Student: The target is an HPt domain-containing protein from Flavobacteriaceae, possibly just one domain of it: MKEQAKLDYIDTIAGDDEVFRKKFIGILQSELPLEKAQYENNIVTGAYRAASENVHKIRHKINALGLDQSYEMAVQHESALRENDPSGHIPFMEVLDYMEYYLKTIRV

The starting antibody Fv is: VH: QVQLVQSGAEVKKPGASVKVSCKASGYTFTKYSMHWVRQAPGQGLEWMGAINPKSGSTKYAPRLQDRVTMTRDTSTSTVYMELSSLRSEDTAVYYCARNSSFDNDYWGQGTTVTVSS VL: DVVMTQSPLSLPVTLGQPASISCKSSQSVVVLDGYILLNWFQQRPGQSPRRLIYWASKRDSGVPDRFSGSGSGTDFTLKISRVEAEDVGVYYCMQYWRGRLTFGQGTRLEIK

A model of the two together, with the target as the first chain:
């Protein structure tokens, strides 16, 4: 799997606003672990409608890191969860784990 | 407290240039972009451009890019906006502004530039 | 550039009544869930503009709670629940995509 996170999208929306850029990355770093934990809890408890809402919010962060293939997978997983189908859980968790790892490599 | 203090009113003839200054105080000058926005009498707000005071990098509104130049002096915490080849429609109040989505927004008091023959 | 379109351009309101101002952007200005590059400004007669709302819905410090912002995607609304005499002025929506500011045309609020 060769898809790699990148900051091109974030740099595009920030332009040359250094304060915006640093705070935007900080938001990703601080929120993703909490959203991941909420999502995992909803999967474990069978709350698939709530899990789909977690996926919906997380999609914005997937997009912010330029993960286009993972974004498409997340859209499909979100829809499946609304139909009580958690089959996309494992590959979705792999994306979240990678995103969290990538964000930790960025000094803020 | 944060202050943006602009130079005084100017009266110019068509074809001349004007250079308006904006002195910043009360914050770290190089941490925030500075924007210039103008307002013709009875009209709305028009963004002219911005400067990154750390790098000196600029971006300009396409309608003005051939006539506007923005510079800064980090030693005096001052930004400058120069508009050349003035026309009567350039008559306006010119504002500098520190805009930030994560911090307070500050505007200068405005500088009236009048272009008349 | 992102084009911002306001309506109405003139808004006469009876003192104490609600007011509502619409703003549409030519493209989405949503960057994350709950993070929207859309601000509202007030300009009282003879004064510099003042920010009221950022992130489409968050009130700036010192802004009365009768002001509220809402909206998503490309459609945004500023509401004043009960207009007071001090609210007279021109209201602008503004977007901040790529550090480039573009303003709506302005809505002139007057007490009739």
């Amino acid at each position: 799997m060769k898809e790699q996170a990148k900051l091109d999208y974030i740099d595009t929306i920030a332009g040359d606003d250094e304060v915006f850029r640093k705070k935007f990355i900080g938001i990703l770093q601080s929120e993703l672990p909490l959203e991941k934990a909420q999502y995992e809890n909803n999967i474990v408890t069978g709350a698939y409608r709530a899990a789909s809402e977690n996926v919906h919010k997380i999609r914005h962060k997937i997009n912010a890191l330029g993960l286009d293939q993972s974004y498409e997978m997340a859209v499909q997983h979100e829809s499946a969860l609304r139909e009580n189908d958690p089959s996309g859980h494992i590959p979705f968790m792999e994306v979240l784990d990678y995103m969290e790892y990538y964000l930790k490599t960025i000094r803020v | 407290q944060v202050q943006l203090v602009q130079s005084g009113a100017e009266v110019k003839k068509p074809g001349a240039s004007v250079k308006v200054s904006c002195k910043a105080s009360g914050y770290t000058f190089t941490k925030y972009s500075m924007h210039w926005v103008r307002q013709a009498p009875g009209q709305g707000l028009e963004w002219m451009g911005a400067i990154n005071p750390k790098s000196g990098s600029t971006k300009y509104a396409p309608r003005l890019q051939d006539r506007v130049t923005m510079t800064r002096d980090t030693s005096t915490s001052t930004v400058y906006m120069e508009l050349s080849s003035l026309r009567s429609e350039d008559t306006a109040v010119y504002y500098c502004a520190r805009n930030s989505s994560f911090d307070n927004d500050y505007w200068g008091q405005g500088t009236t530039v009048t272009v008349s023959s | 550039d992102v084009v911002m379109t306001q309506s109405p351009l003139s808004l006469p309101v009876t003192l104490g009544q609600p007011a509502s101002i619409s703003c549409k952007s030519s493209q989405s200005v949503v960057v994350l869930d709950g993070y929207i590059l859309l601000n509202w400004f007030q300009q009282r007669p003879g004064q510099s503009p003042r920010r009221l709302i950022y992130w489409a819905s968050k009130r700036d410090s010192g802004v009365p709670d009768r002001f509220s912002g809402s909206g998503s995607g490309t459609d945004f609304t500023l509401k004043i629940s009960r207009v007071e005499a001090e609210d007279v002025g021109v209201y602008y929506c503004m977007q901040y995509w790529r550090g480039r500011l573009t303003f709506g045309q302005g809505t002139r609020l007057e007490i009739k």

What site does it cover?

Tutor: A helical surface with a hydrophobic patch around Phe20, Phe24, Ile27 and Leu28, bordered by charged residues and a loop from Gly15 to Asp17. Every structure here is predicted, and every outcome comes from scoring those structures rather than from measurement. Binder residues are marked heavy or light and numbered sequentially along each chain; unmarked residues are the target's.

Student: How does the first trial, heavy K31F/light Y35I, compare with the start?

Tutor: It is predicted to bind worse. In CDR-H1, heavy Lys31 only grazes Val19, whereas light Tyr35 in CDR-L1 lies against Ile27 and hydrogen-bonds to Glu31. Losing the tyrosine seems the likelier cost, but the substitutions come together and the new pose is uncertain.

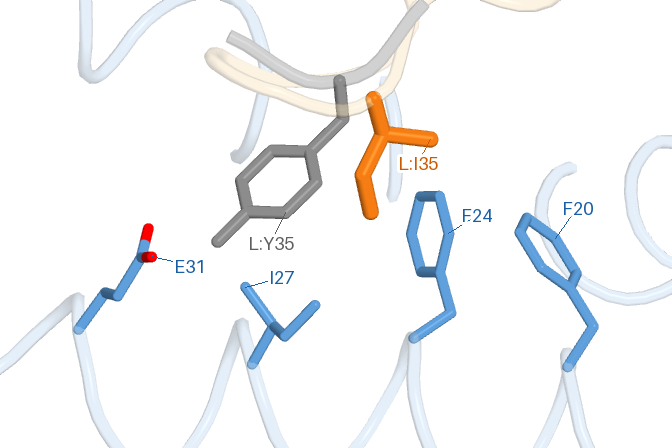
Light Y35I, with the old side chain gray, the new one orange, and target Phe20, Phe24, Ile27 and Glu31 blue. Dashes in these pictures mark polar contacts in a single prediction; a bond that most other predictions lack is treated as absent in the text.

Student: What about light V31F/L32Y, in CDR-L1?

Tutor: That pair is inferior by the score. Light Val31 rests on Ile13 and Phe24, and light Leu32 nestles among Phe24, Leu28, His60 and Lys61. Aromatic rings may be too bulky here, though no reliable pose shows it.

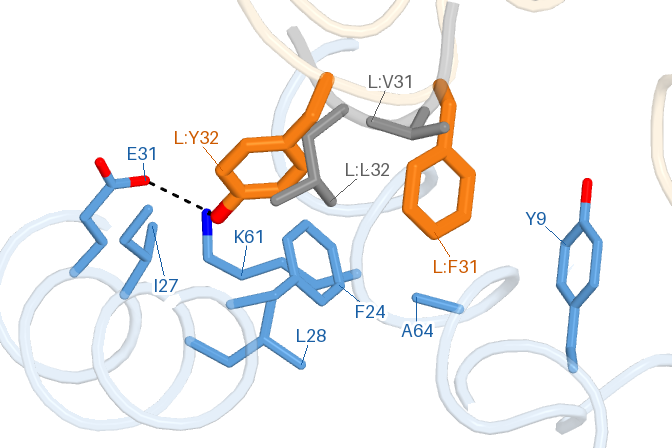
Light V31F/L32Y with target residues including Phe24, Leu28 and Lys61.

Student: And heavy K31W/S101Q?

Tutor: Predicted binding is better, making this the current lead. Heavy Trp31 only brushes Val19, as the lysine does. In CDR-H3, heavy Ser101 has no consistent contact, but glutamine reaches Phe20. That extra reach may explain the gain, although neither substitution is tested alone.

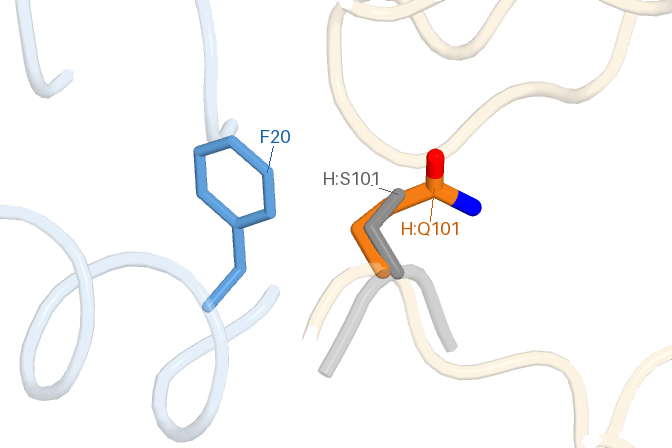
Heavy S101Q with target Phe20.

Student: What does light Y96F do in CDR-L3?

Tutor: The score is essentially level, so the current lead keeps tyrosine. Phenylalanine still touches Phe20 but gives up hydrogen bonds to Asp17 and the Ala14 backbone, suggesting that the hydroxyl adds little overall.

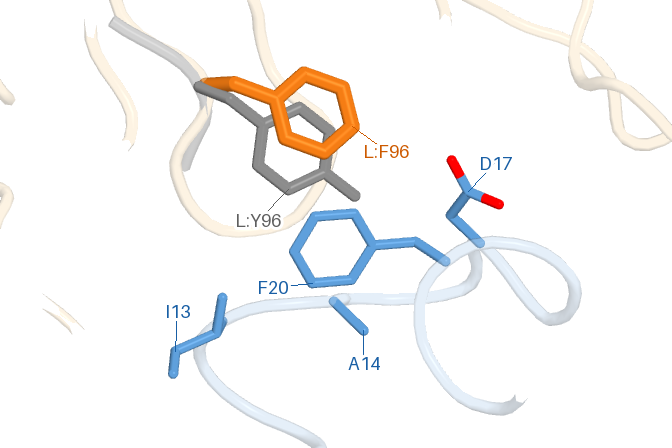
Light Y96F with target Ile13, Ala14, Asp17 and Phe20.

Student: How does heavy F102D/light R98Y fare?

Tutor: It is inferior by the score. Heavy Phe102 in CDR-H3 packs against Phe20, Lys23, Phe24 and Ile27; aspartate keeps only Lys23, forming a salt bridge. In CDR-L3, light Tyr98 retains arginine's backbone hydrogen bond to Ile13 and adds another to Thr12. These polar gains probably cannot repay the lost hydrophobic packing.

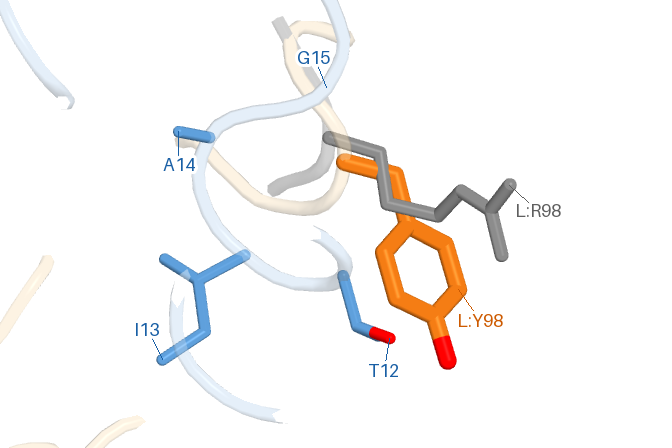
Light R98Y with target Thr12 through Gly15.

Student: And light L32S?

Tutor: It is predicted to bind far worse, and the binder cannot be placed reliably. Small, polar serine presumably cannot fill leucine's space beside Phe24 and Leu28.

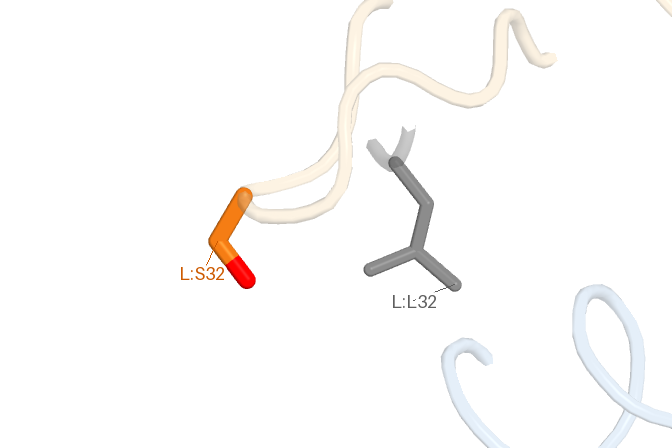
Light L32S, with the old binder overlaid on the new pose and no target residue near enough to draw.

Student: What happens with heavy F102Y?

Tutor: Predicted binding is worse. Tyrosine keeps Phe20 and Lys23 but loses Phe24 and Ile27, and the backbone bond from light Arg98 to Ile13 disappears. Burying a hydroxyl without a partner is costly, which may keep the ring from settling into the patch.

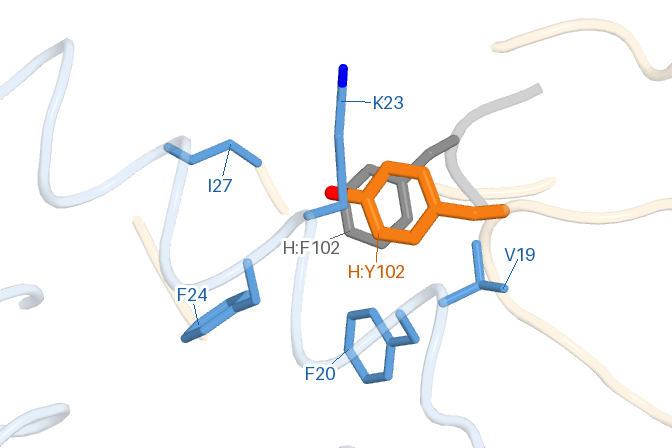
Heavy F102Y with target Val19, Phe20, Lys23, Phe24 and Ile27.

Student: What about light L32K/G99V?

Tutor: By the score it is far inferior, with no dependable pose. Lysine puts a positive charge where leucine meets the hydrophobic patch and Lys61. Light Gly99 in CDR-L3 makes a backbone hydrogen bond with Ala14, an approach valine might obstruct. Either could be responsible.

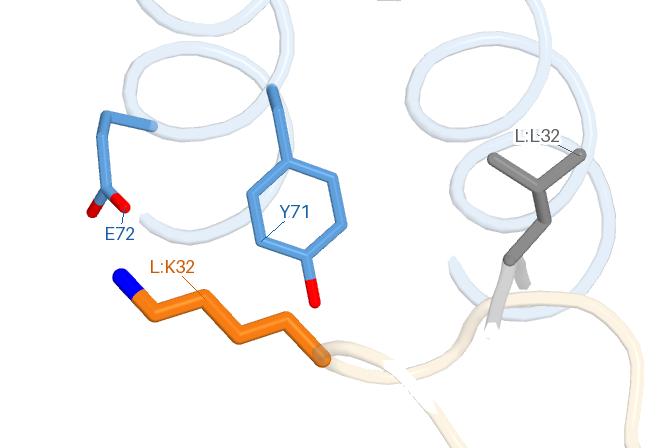
Light L32K with target Tyr71 and Glu72, the old binder overlaid on the new pose.

Student: And light R98S?

Tutor: This is superior by the score and joins the current lead. Serine keeps the backbone bond to Ile13 and also hydrogen-bonds to the Thr12 backbone. Elsewhere, heavy Tyr32 meets Val19, heavy Asn52 bonds to the Asp16 backbone, and light Trp55 reaches Phe20. A smaller side chain may let the whole interface settle.

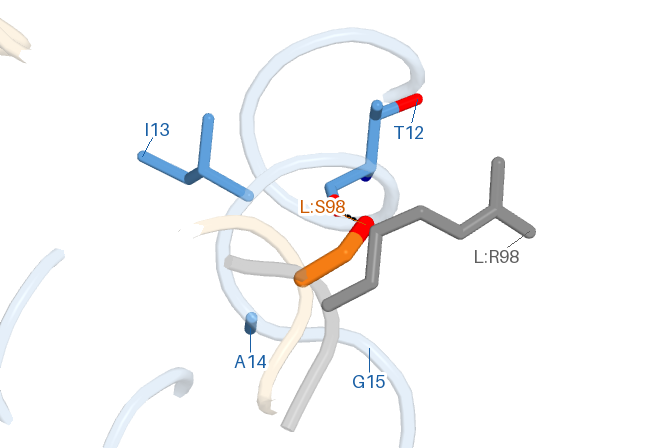
Light R98S with target Thr12 through Gly15.

Student: How about heavy F102K/light L32I?

Tutor: Far worse binding is predicted. Lysine removes the ring lying against Phe20, Phe24 and Ile27, while isoleucine branches differently from the leucine beside Leu28. The pose is too uncertain for contacts to apportion the loss.

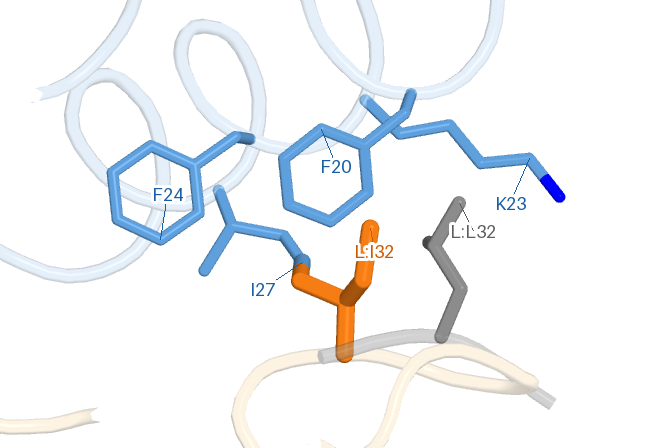
Light L32I with target Phe20, Lys23, Phe24 and Ile27, the old binder overlaid on the new pose.

Student: What does light D33W do in CDR-L1?

Tutor: It is far inferior by the score. Light Asp33 lies against Lys57 and His60. Tryptophan instead takes over Phe24, Leu28 and Lys61, while light Leu32 leaves them for Tyr9 and Ala64. The large ring apparently displaces a better-fitting neighbour.

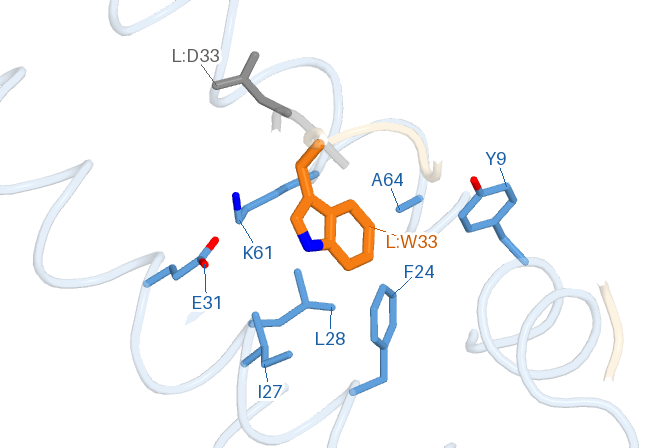
Light D33W with target residues including Tyr9, Phe24, Leu28, Lys61 and Ala64.

Student: And light Y35E/G99W?

Tutor: The pair is predicted to bind far worse and yields no trustworthy pose. Glutamate replaces the ring on Ile27 and could repel Glu31. Tryptophan may not fit where light Gly99 skims Ile13 and Ala14.

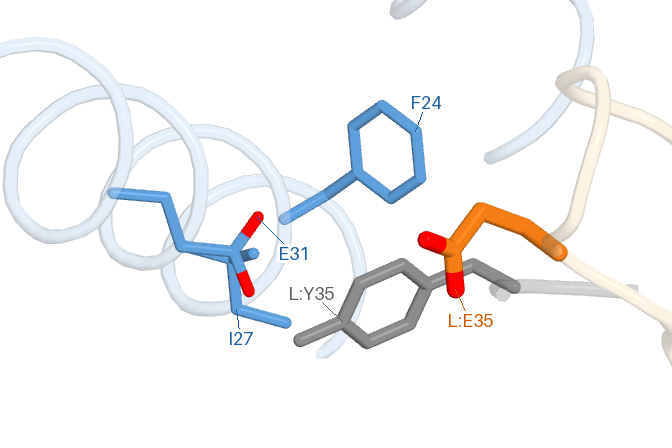
Light Y35E with target Phe24, Ile27 and Glu31.

Student: What comes of heavy S33K/light S98A?

Tutor: It is predicted to bind better, and both substitutions enter the current lead. In CDR-H1, heavy Ser33 hardly reaches Asp16 and Asp17. Lysine forms a salt bridge with Asp16, lies against Asp17 and hydrogen-bonds to the Gly15 backbone. Light Ala98 loses the bond to Thr12 but keeps that to Ile13. A positive charge meeting the acidic loop is the plausible gain, though this trial does not isolate it.

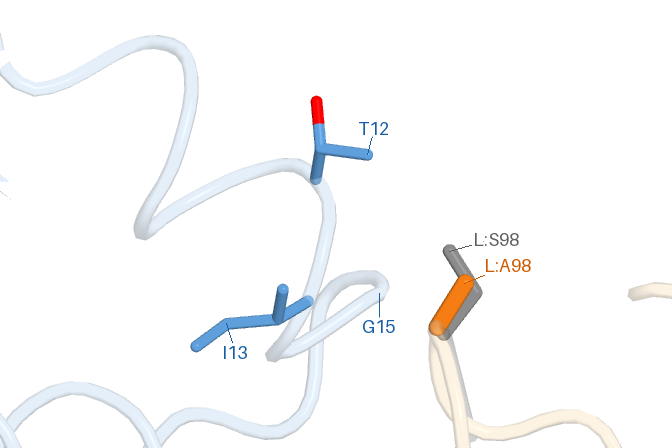
Light S98A with target Thr12, Ile13 and Gly15.

Student: How does light L32N/A98K compare?

Tutor: It is far inferior by the score. Asparagine contacts His60 and Asn63, abandoning Phe24, Leu28 and Lys61. Light Lys98 keeps the Ile13 bond and touches Thr12 and Gly15. Salt bridges form elsewhere, but heavy Lys33 loses its bridge to Asp16, and heavy Lys54 approaches the like-charged Lys22. The interface seems to shift off its hydrophobic anchor.

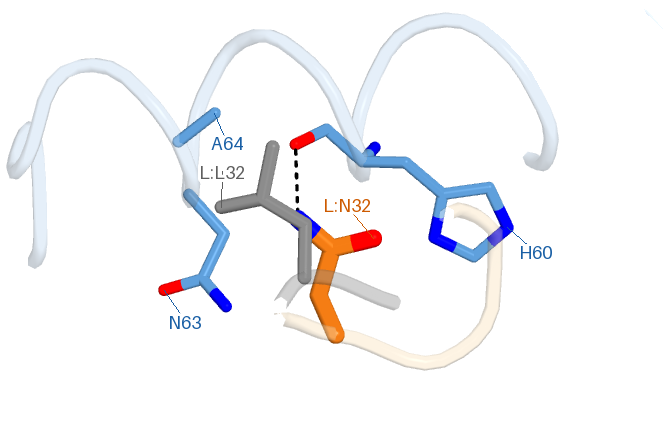
Light L32N with target His60, Asn63 and Ala64, the old binder overlaid on the new pose.

Student: And light W55G, in CDR-L2?

Tutor: Binding is predicted to be worse. Glycine loses tryptophan's contact with Phe20, and the salt bridge from heavy Asp103 to Lys23 also goes. The ring may both cover the target and support CDR-H3.

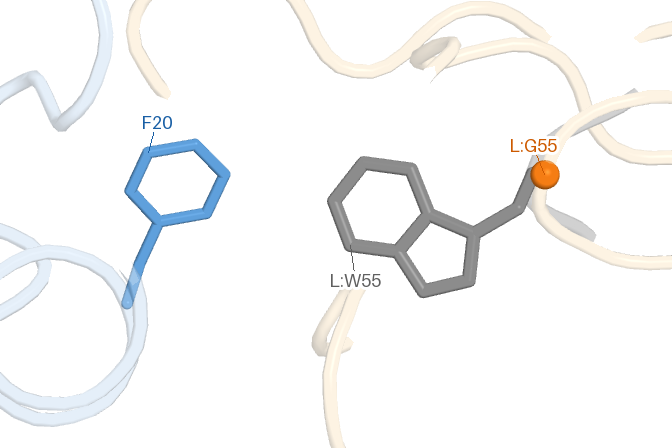
Light W55G with target Phe20.

Student: What does heavy F102Y do on the current lead?

Tutor: Here it is far inferior by the score. Contact with Phe24 and Ile27 is again lost, now along with the bridge from heavy Asp103 to Lys23, which might explain the larger penalty.

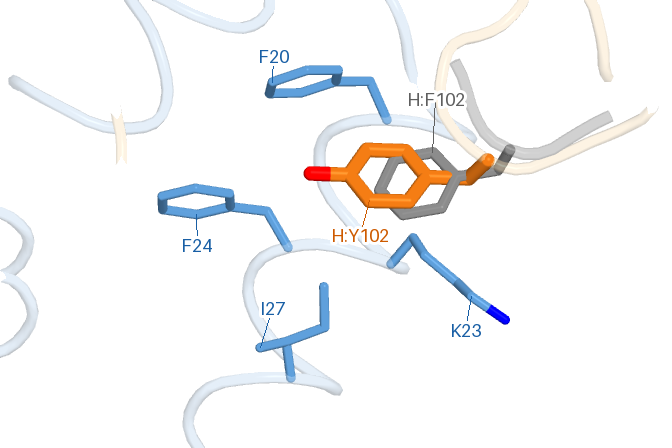
Heavy F102Y with target Phe20, Lys23, Phe24 and Ile27.

Student: What about heavy K54Y/light L32M?

Tutor: That variant is predicted to bind far worse. Heavy Lys54 in CDR-H2 forms a salt bridge with Glu18, whereas tyrosine finds no lasting contact. Light Met32 touches the same residues as leucine. The lost bridge is a visible suspect, but methionine could also fit less well.

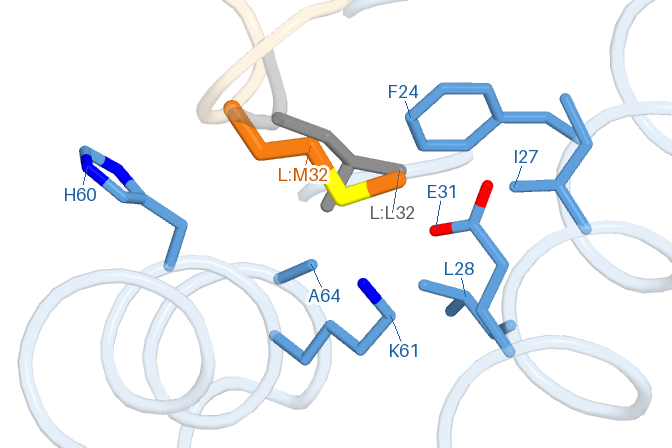
Light L32M with target residues including Phe24, Leu28, His60 and Lys61.

Student: Which design is best overall?

Tutor: The one from trial 13, carrying heavy K31W/S33K/S101Q and light R98A. It has a confidently modelled interface and is predicted to bind far better than the start: VH: QVQLVQSGAEVKKPGASVKVSCKASGYTFTWYKMHWVRQAPGQGLEWMGAINPKSGSTKYAPRLQDRVTMTRDTSTSTVYMELSSLRSEDTAVYYCARNSQFDNDYWGQGTTVTVSS VL: DVVMTQSPLSLPVTLGQPASISCKSSQSVVVLDGYILLNWFQQRPGQSPRRLIYWASKRDSGVPDRFSGSGSGTDFTLKISRVEAEDVGVYYCMQYWAGRLTFGQGTRLEIK

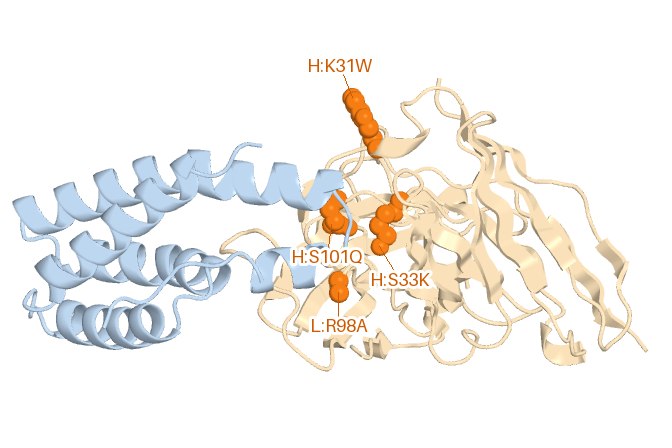
The whole final complex, with the target pale blue, the binder pale orange and side chains differing from the start as orange spheres.

Student: So what does this target want from a binder?

Tutor: The predictions favor closely fitted hydrophobic side chains on the helical patch: phenylalanine at heavy 102, leucine at light 32 and tryptophan at light 55, each supported by a substitution made alone. Paired substitutions suggest, less firmly, tyrosine at light 35 and glutamine at heavy 101.

Around the patch, they favor designs with lysines at heavy 33 and 54 facing Asp16 and Glu18, and glycine at light 99, again on paired evidence. A small residue suits light 98, whose backbone bonds to Ile13, while light 96 accepts tyrosine or phenylalanine.

They argue against polar groups at heavy 102 or light 32, even a hydroxyl, against a bulky ring at light 33, and against trading hydrophobic packing for extra polar contacts.